Recognizing a greasy helical face with charged edges: a nanobody against an IS110 family transposase

A flat, mostly greasy protein surface poses a familiar problem. Nonpolar side chains must fit closely against it, yet such contacts alone say little about how the binder should sit. The site here, on an IS110 family transposase from Roseobacteraceae, has this character. Two helices present alanines and phenylalanines, a nearby loop adds glycine and leucine, and charged residues lie around and among them. Transposases are enzymes that move segments of DNA; the sequence shown may be only one domain of this one. The binder is a nanobody, a single antibody domain that reaches its target mainly through three loops, CDR1, CDR2 and CDR3.

Target sequence: MTKLSIGVDVFKDHLDIYVLPAGNVMTVKNRKGCFSALARRFRKLGPQIIVLEPTGPYHRGFEQAMHDAGLPTCKVNPLYARRFAQAAGILAKTDRVDAAMLARMGFALDLQRQQPQGEQLPACASWPCSGEG
Starting nanobody: QVKLEESGGGLVQAGRSLRLSCAASEHTDSFAIMGWFRQAPGKERESVAVIFIRLDSTSYADSVKGRFTISRDNAKKTLYLQMNSLKPEDTAVYYCAAFLRSDLAELSWGQGTQVTVSS

Co-folded model of the target and the binder:
């Protein structure tokens, strides 16, 4: 019954993982050899969505591995993620949301699962910018 | 286009209570997040209280915990902030904010309501 959302903050050499609603945290290596075991753990959890941000080339291996395992991923626009964090009252000045915030986005929003491609993001200029601070 | 309108602000003596209301143009279940923020003169806007609608969880600034309560009435399209044991440092313009659940989302703000707490 409970909706389950996984947030994944992707770094060059590791992944930070946060699972809602339970609040579990994990850190795993961002290496091809680690993705099969991770996908198995995620399939056991049964997430409705796995949320990440684009991180140059570093998310591609992970994203592809999750897709190949039949797991639902969504790569969110960083500007949208920052606006969500602002609304949550947590983001002060950082350039980057963490895995916990990404998990909250997946739980709180109606995000659509995506194919592993880098061109699903809306352009920044299409967002209404009103000077809210 | 979401519209938010705050009401209930005013001048109040320290130790007393005040309830703010925020009338929204959409039912509160339409939002992922609703919250109250405040800005005192010369200070940055700060979060006061936030509710994550689908998570059914709330978060409060440390300075207001135990004194302020956020709540909502979905049918009335209204968000509330009950402010008890008010202090002069609570003096600020209070803003309602909301983030839609259903797309790549617009963060919406009200115009603000002034709360002034006198000693």
């Amino acid at each position: 019954m409970t909706k389950l959302s996984i947030g994944v903050d992707v770094f060059k050499d590791h992944l930070d993982i946060y699972v809602l609603p339970a609040g579990n945290v994990m850190t795993v290596k961002n290496r091809k050899g680690c993705f099969s075991a991770l996908a198995r753990r995620f399939r056991k959890l049964g997430p409705q969505i796995i949320v990440l941000e684009p991180t140059g080339p570093y998310h591609r291996g992970f994203e592809q591995a999750m897709h190949d395992a039949g797991l639902p991923t969504c790569k969110v626009n960083p500007l949208y993620a920052r606006r969500f964090a602002q609304a949550a009252g947590i983001l002060a000045k950082t350039d980057r949301v963490d895995a916990a915030m990404l998990a909250r986005m997946g739980f709180a929003l109606d995000l659509q699962r995506q194919q592993p491609q880098g061109e699903q993001l809306p352009a920044c200029a299409s967002w209404p910018c009103s000077g809210e601070g | 286009q979401v519209k938010l309108e705050e009401s209930g602000g005013g001048l109040v003596q320290a130790g007393r209570s005040l309830r703010l209301s925020c009338a929204a143009s959409e039912h509160t279940d339409s939002f992922a997040i609703m919250g109250w923020f405040r800005q005192a003169p010369g200070k940055e806007r700060e979060s006061v209280a936030v509710i994550f609608i689908r998570l059914d969880s709330t978060s409060y600034a440390d300075s207001v915990k135990g004194r302020f309560t956020i709540s909502r009435d979905n049918a009335k399209k209204t968000l509330y902030l009950q402010m008890n044991s008010l202090k002069p440092e609570d003096t600020a313009v209070y803003y309602c904010a909301a983030f839609l659940r259903s797309d790549l989302a617009e963060l919406s703000w009200g115009q603000g309501t002034q709360v002034t707490v006198s000693s």

Both chains are numbered sequentially from their first residue. The structures and the effects on binding described here are all computed by a prediction model, not measured, and whether any of these designs really binds is unknown.

In the starting model, the binder's Ile33 (CDR1), Val50 and Phe52 (CDR2) and Phe99 (CDR3) cover the target's Phe84, Ala87 and Ala88. The binder's Arg54 (CDR2) and Arg101 (CDR3) both form salt bridges with the target's Asp110. Each variant below is made from the current lead, the best design so far, and is compared with it.

The first variant carries two CDR3 mutations, phenylalanine in place of Arg101 and glutamate in place of Ala105. Arg101 pairs with the target's Asp110, while Ala105 only grazes the target's Tyr80 and Arg83. The verdict on this pair is much reduced predicted binding, and the starting design remains the current lead. The model finds no dependable placement, so new contacts cannot be read. Loss of the positive charge facing Asp110 is a likely contributor, though the two mutations are not separated.

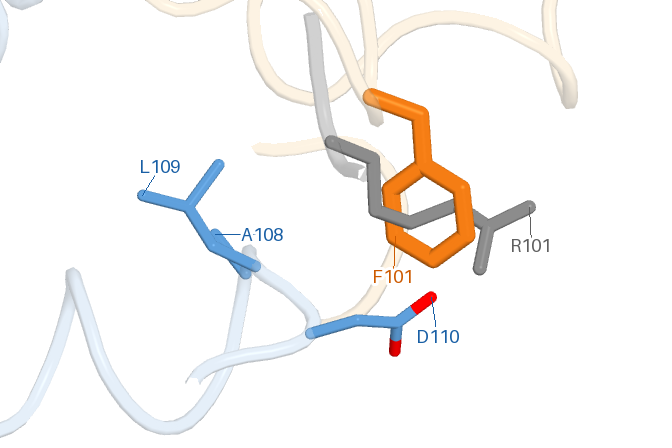
Phenylalanine in place of Arg101, near the target's Ala108, Leu109 and Asp110; the old side chain is gray, the new one orange and the target's residues blue. Throughout, dashed lines are the polar contacts of just the one model drawn; the text goes by what most predictions agree on, which may be fewer bonds.

The next variant has glutamate in place of Leu55 in CDR2 and serine in place of Ala105 in CDR3. Leu55 rests on the target's Phe107; Ala105 makes only slight contact with Tyr80 and Arg83. Predicted binding after these mutations is stronger, and the variant becomes the current lead. Glu55 keeps touching Phe107 and adds a salt bridge with the target's Arg104, while Ser105 packs against Tyr80 and hydrogen-bonds to Arg83 through its own backbone. The new charge pair probably helps, but the gain belongs to the two mutations together.

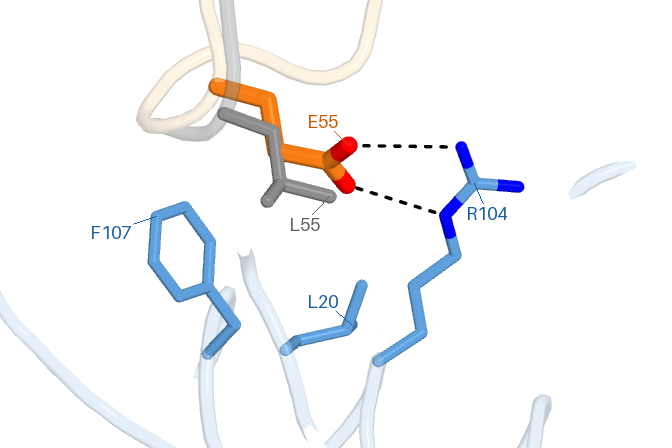
Glutamate in place of Leu55, with the target's Leu20, Arg104 and Phe107.

Another variant places serine at Arg54 in CDR2. This arginine lies close to the target's Lys3, a like charge, but also packs on Lys3 and Phe107, hydrogen-bonds to the backbone of Phe107 and Leu109, and forms a salt bridge with Asp110. For this variant, predicted affinity relative to the current lead falls, so Arg54 stays. Ser54 merely grazes Phe107 and Ala108. It is probably too short, and lacks the charge, to replace what arginine does.

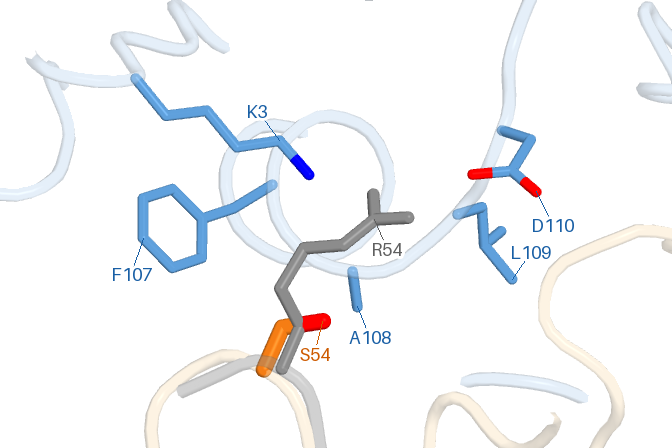
Serine in place of Arg54, with the target's Lys3, Phe107, Ala108, Leu109 and Asp110.

In CDR1, valine now stands in place of Ile33, which packs on the target's Phe84, Ala87 and Ala88. The change is predicted to be neutral for binding, and the current lead is kept. Val33 still covers Phe84 and Ala87 but loses Ala88. Valine is slightly smaller and equally nonpolar, which may be why little changes.

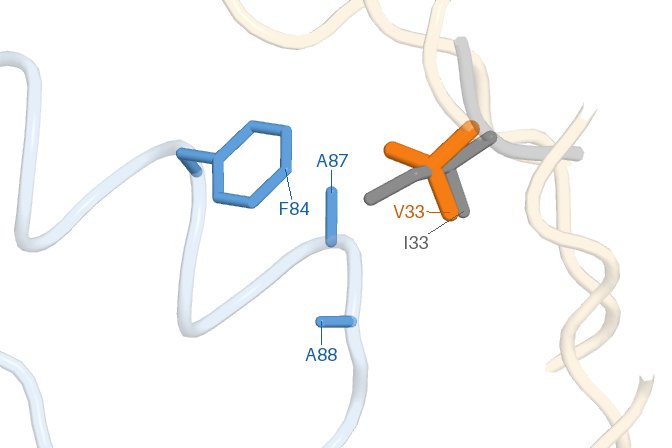
Valine in place of Ile33, with the target's Phe84, Ala87 and Ala88.

The same valine in place of Ile33 is next joined by arginine in place of Ser102 in CDR3. Ile33 has the contacts just described, and Ser102 only skims the target's Asp110. The verdict on the pair is unchanged predicted binding, and neither mutation is carried forward. Val33 again touches Phe84 and Ala87, and Arg102 meets Asp110 no more closely than serine did. The added charge apparently finds no firm partner.

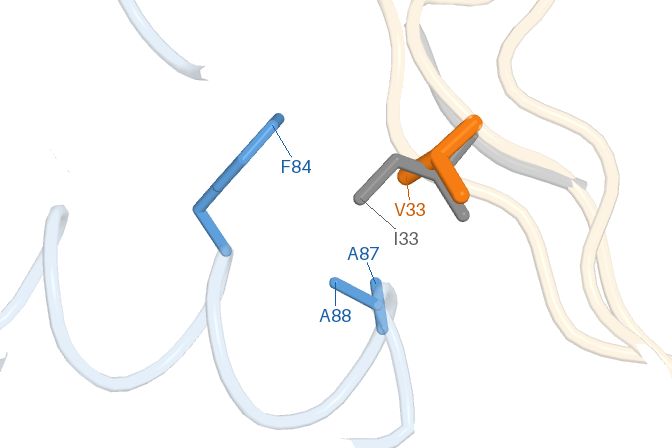
Valine in place of Ile33, with the target's Phe84, Ala87 and Ala88 and the old binder laid onto the new pose.

Valine in place of Ile33 appears once more, this time with leucine in place of Arg101 in CDR3. Arg101 forms a salt bridge and a backbone-to-backbone hydrogen bond with the target's Asp110. Predicted binding after this pair of mutations is much weaker, and the current lead stands. Leu101 makes only slight contact with Ala108, Leu109 and Asp110, and the binder's Arg54 loses its hydrogen bond to the backbone of Phe107. Since the valine alone was neutral on this same lead, the lost arginine is the likelier cause.

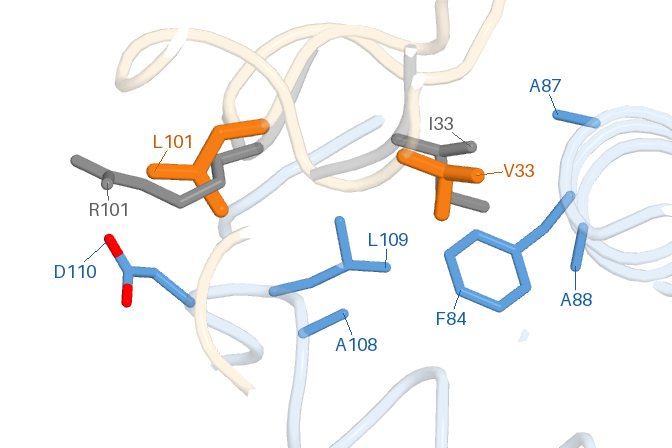
Valine in place of Ile33 and leucine in place of Arg101, with the target's Phe84, Ala87, Ala88, Ala108, Leu109 and Asp110.

A further CDR1 variant has histidine in place of Ala32, a small residue packed on the target's Ala108 and Leu109. For this variant, predicted affinity relative to the current lead falls sharply, and Ala32 is retained. No trustworthy pose emerges, so the contacts cannot explain the loss directly. Histidine is larger and more polar than alanine, and may simply not fit here.

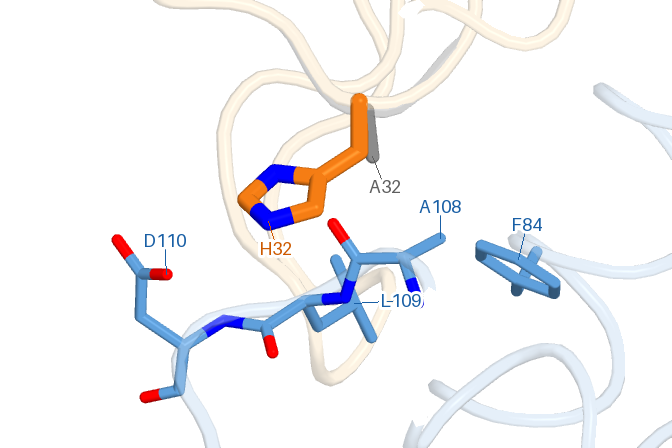
Histidine in place of Ala32, laid onto the earlier design's pose, with the target's Phe84, Ala108, Leu109 and Asp110.

Glycine in place of Ile33 tests the same CDR1 position that packs on the target's Phe84, Ala87 and Ala88. The change is predicted to hurt binding badly, and the current lead is unchanged. Gly33 has no steady contact with the target; the binder's Phe52 gains packing on Phe84, which evidently does not compensate. Without a side chain, glycine probably leaves this greasy patch uncovered.

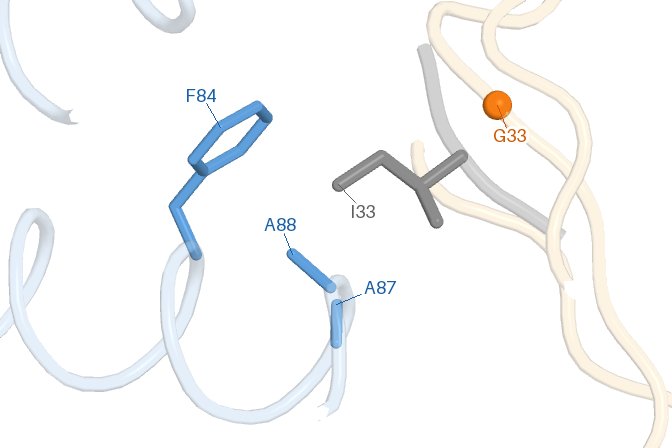
Glycine in place of Ile33, with the target's Phe84, Ala87 and Ala88.

The following variant combines leucine in place of Ala32 in CDR1 with serine in place of Arg101 in CDR3. Ala32 packs on the target's Ala108 and Leu109, and Arg101 holds Asp110 by salt bridge and backbone hydrogen bond. The verdict on the combination is severely reduced predicted binding, so both original residues stay. The model gives no reliable pose. Leucine's extra bulk and the loss of arginine's charge are both plausible causes, and this variant cannot divide the blame.

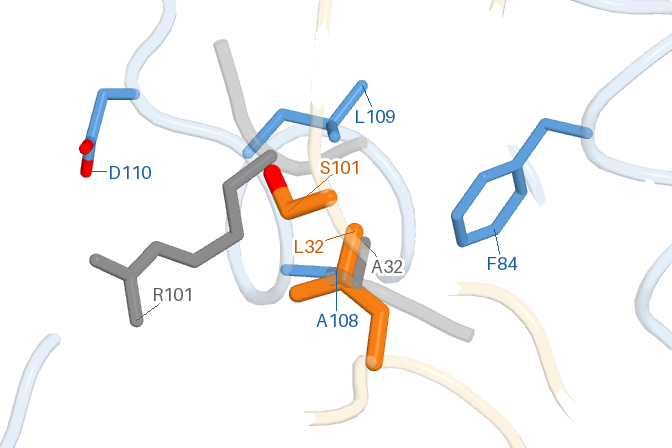
Leucine in place of Ala32 and serine in place of Arg101, with the target's Phe84, Ala108, Leu109 and Asp110.

In CDR3, serine replaces Leu100, which makes only glancing contact with the target's Leu109. Predicted binding after this mutation is the same, and the current lead is kept. Ser100 touches Leu109 just as lightly. A side chain so little involved probably has little to lose.

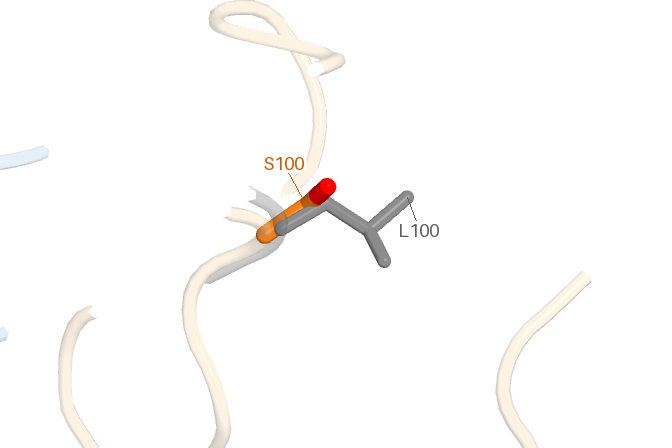
Serine in place of Leu100, where no target residue is close enough to be drawn.

Near the end of CDR3, isoleucine takes the place of Leu107, which packs on the target's Ala87. For this variant, predicted affinity relative to the current lead rises, and it becomes the new lead. Ile107 packs on Gln86 as well as Ala87, and the framework residue Phe37 gains contact with Gly89. The two side chains are equally nonpolar, so the difference in shape, with isoleucine branching nearer the backbone, may account for the better fit.

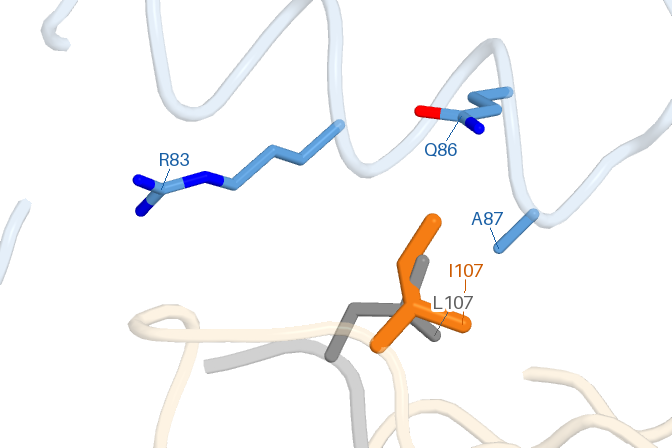
Isoleucine in place of Leu107, with the target's Arg83, Gln86 and Ala87.

Two mutations come next, valine in place of Ile33 in CDR1 and leucine in place of Phe99 in CDR3. Ile33 packs on the target's Phe84, Ala87 and Ala88; Phe99 packs on Arg83, Phe84, Ala87 and Leu109. The pair is predicted to help binding, and the variant becomes the current lead. Val33 keeps all three contacts, while Leu99 keeps all but Leu109. Around them, the binder's Ala32 shifts from Ala108 and Leu109 to Phe84, Phe52 gains Phe84, and Phe37 trades Ala87 for Leu91. These exchanges do not clearly explain the gain. Valine alone was neutral on an earlier lead, which hints at a role for Leu99 without proving it.

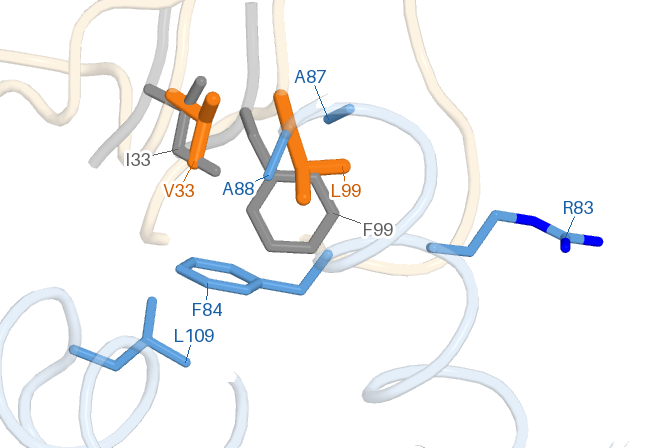
Leucine in place of Phe99 and valine in place of Ile33, with the target's Arg83, Phe84, Ala87, Ala88 and Leu109.

Glycine in place of Arg54 in CDR2 is then paired with a return to leucine in place of Ile107 in CDR3. Arg54 packs on the target's Ala108 and forms a salt bridge with Asp110, despite nearby Lys3; Ile107 packs on Arg83, Gln86 and Ala87. The verdict on the pair is greatly reduced predicted binding, and the current lead remains. Gly54 only brushes Phe107, and Leu107 loses Arg83. The binder's Arg101 gains a hydrogen bond to the backbone of Ala108, but Phe37 loses Leu91. The missing charge at position 54 probably matters, though the pair leaves the shares unresolved.

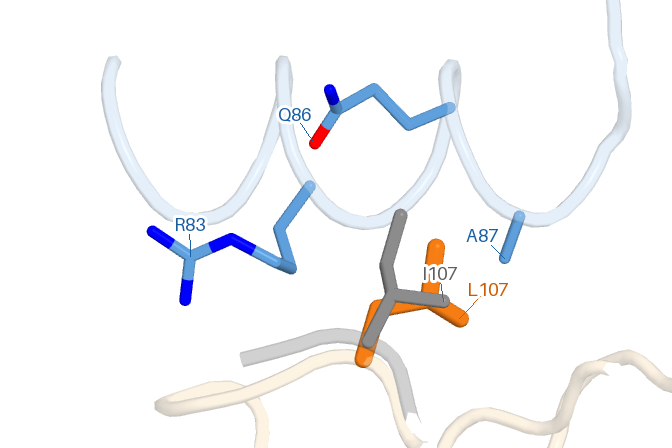
Leucine in place of Ile107, with the target's Arg83, Gln86 and Ala87.

Back in CDR1, glutamine stands in place of Val33, which packs on the target's Phe84, Ala87 and Ala88. Predicted binding after this mutation is weaker, and valine is kept. Gln33 hydrogen-bonds to the backbone of Phe84 and Ala88 and still packs on Ala87 and Ala88, but its packing on Phe84 is gone, as is that of the binder's Ala32 and Phe52. A polar side chain is probably a poor match for this nonpolar patch, even with hydrogen bonds.

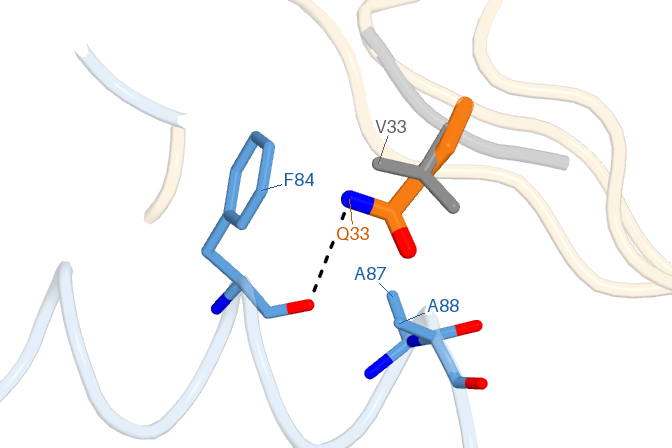
Glutamine in place of Val33, with the target's Phe84, Ala87 and Ala88.

In CDR2, aspartate replaces Glu55, which forms a salt bridge with the target's Arg104 and packs on Leu20 and Phe107. For this variant, predicted affinity relative to the current lead falls, and glutamate stays. Asp55 retains the salt bridge and Phe107 but loses Leu20. The binder's Ser57 gains a hydrogen bond to Arg104, while Ala32 and Val33 lose their packing on Phe84. Aspartate carries the same charge on a shorter side chain, so reach is the likely difference.

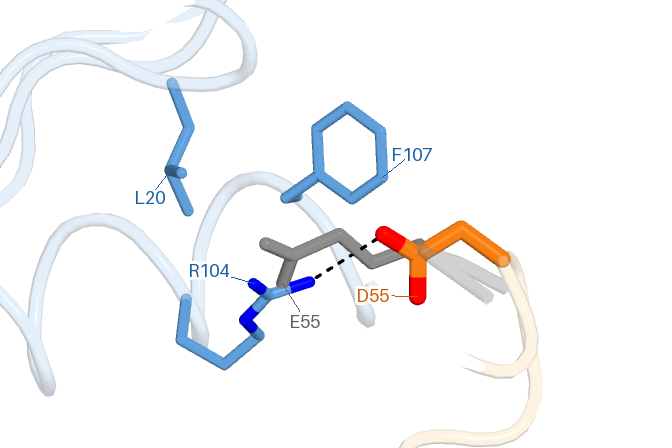
Aspartate in place of Glu55, with the target's Leu20, Arg104 and Phe107.

The last variant has two CDR3 mutations, arginine in place of Leu99 and glutamate in place of Arg101. Leu99 packs on the target's Arg83, Phe84 and Ala87; Arg101 packs on Leu109 and forms a salt bridge with Asp110. The pair is predicted to hurt binding severely, and the current lead is not replaced. No dependable pose is found. Both mutations would set like charges near each other, arginine by Arg83 and glutamate by Asp110, which may explain the loss, though the two effects cannot be separated.

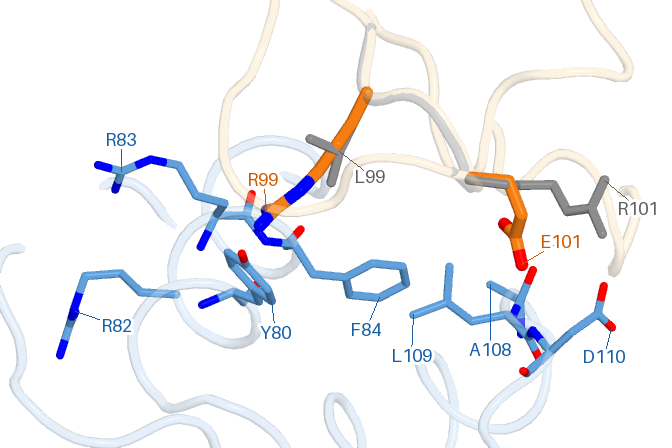
Arginine in place of Leu99 and glutamate in place of Arg101, laid onto the earlier design's pose, with the target's Tyr80, Arg82, Arg83, Phe84, Ala108, Leu109 and Asp110.

The best design overall is therefore the lead formed by valine at 33 and leucine at 99, which also carries Glu55, Ser105 and Ile107. Its predicted binding is far stronger than that of the starting nanobody.

Final nanobody: QVKLEESGGGLVQAGRSLRLSCAASEHTDSFAVMGWFRQAPGKERESVAVIFIREDSTSYADSVKGRFTISRDNAKKTLYLQMNSLKPEDTAVYYCAALLRSDLSEISWGQGTQVTVSS

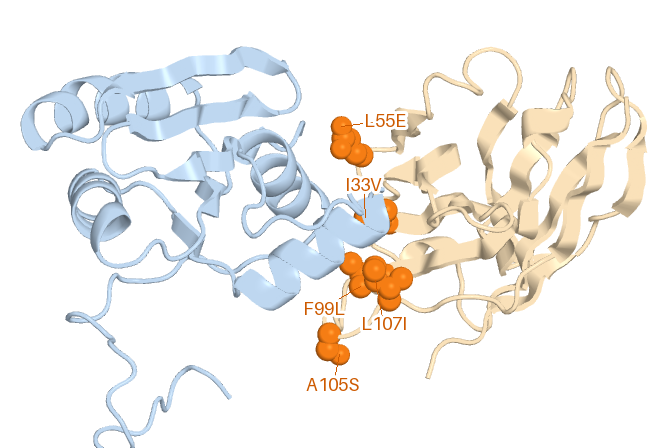
The whole final complex, with the target pale blue, the binder pale orange and the side chains that differ from the start shown as orange spheres.

What this target wants, as far as the predictions show, is a compact nonpolar center held by well-placed charges. At position 33 they favor a branched nonpolar side chain: valine and isoleucine are interchangeable when swapped alone, whereas glutamine is worse and glycine much worse. Position 32 favors small alanine; histidine is strongly disfavored, and leucine fails in company with a second mutation. Leucine at 99 and isoleucine at 107 suit the surface around the target's Arg83, Phe84 and Ala87, although the case for Leu99 rests on a paired change.

Around that center, the predictions favor arginine at 54 and 101, both facing the target's Asp110. Serine at 54 is worse by itself, and every variant without Arg101 does much worse, though always alongside another mutation. Position 55 favors glutamate, which reaches the target's Arg104 and is preferred to the shorter aspartate; its advantage over leucine was seen only together with Ser105. Positions 100 and 102 touch the target lightly and appear tolerant of the changes tried. The things to avoid are polar or missing side chains against Phe84, bulk at position 32, and the loss or reversal of the charges that face Asp110.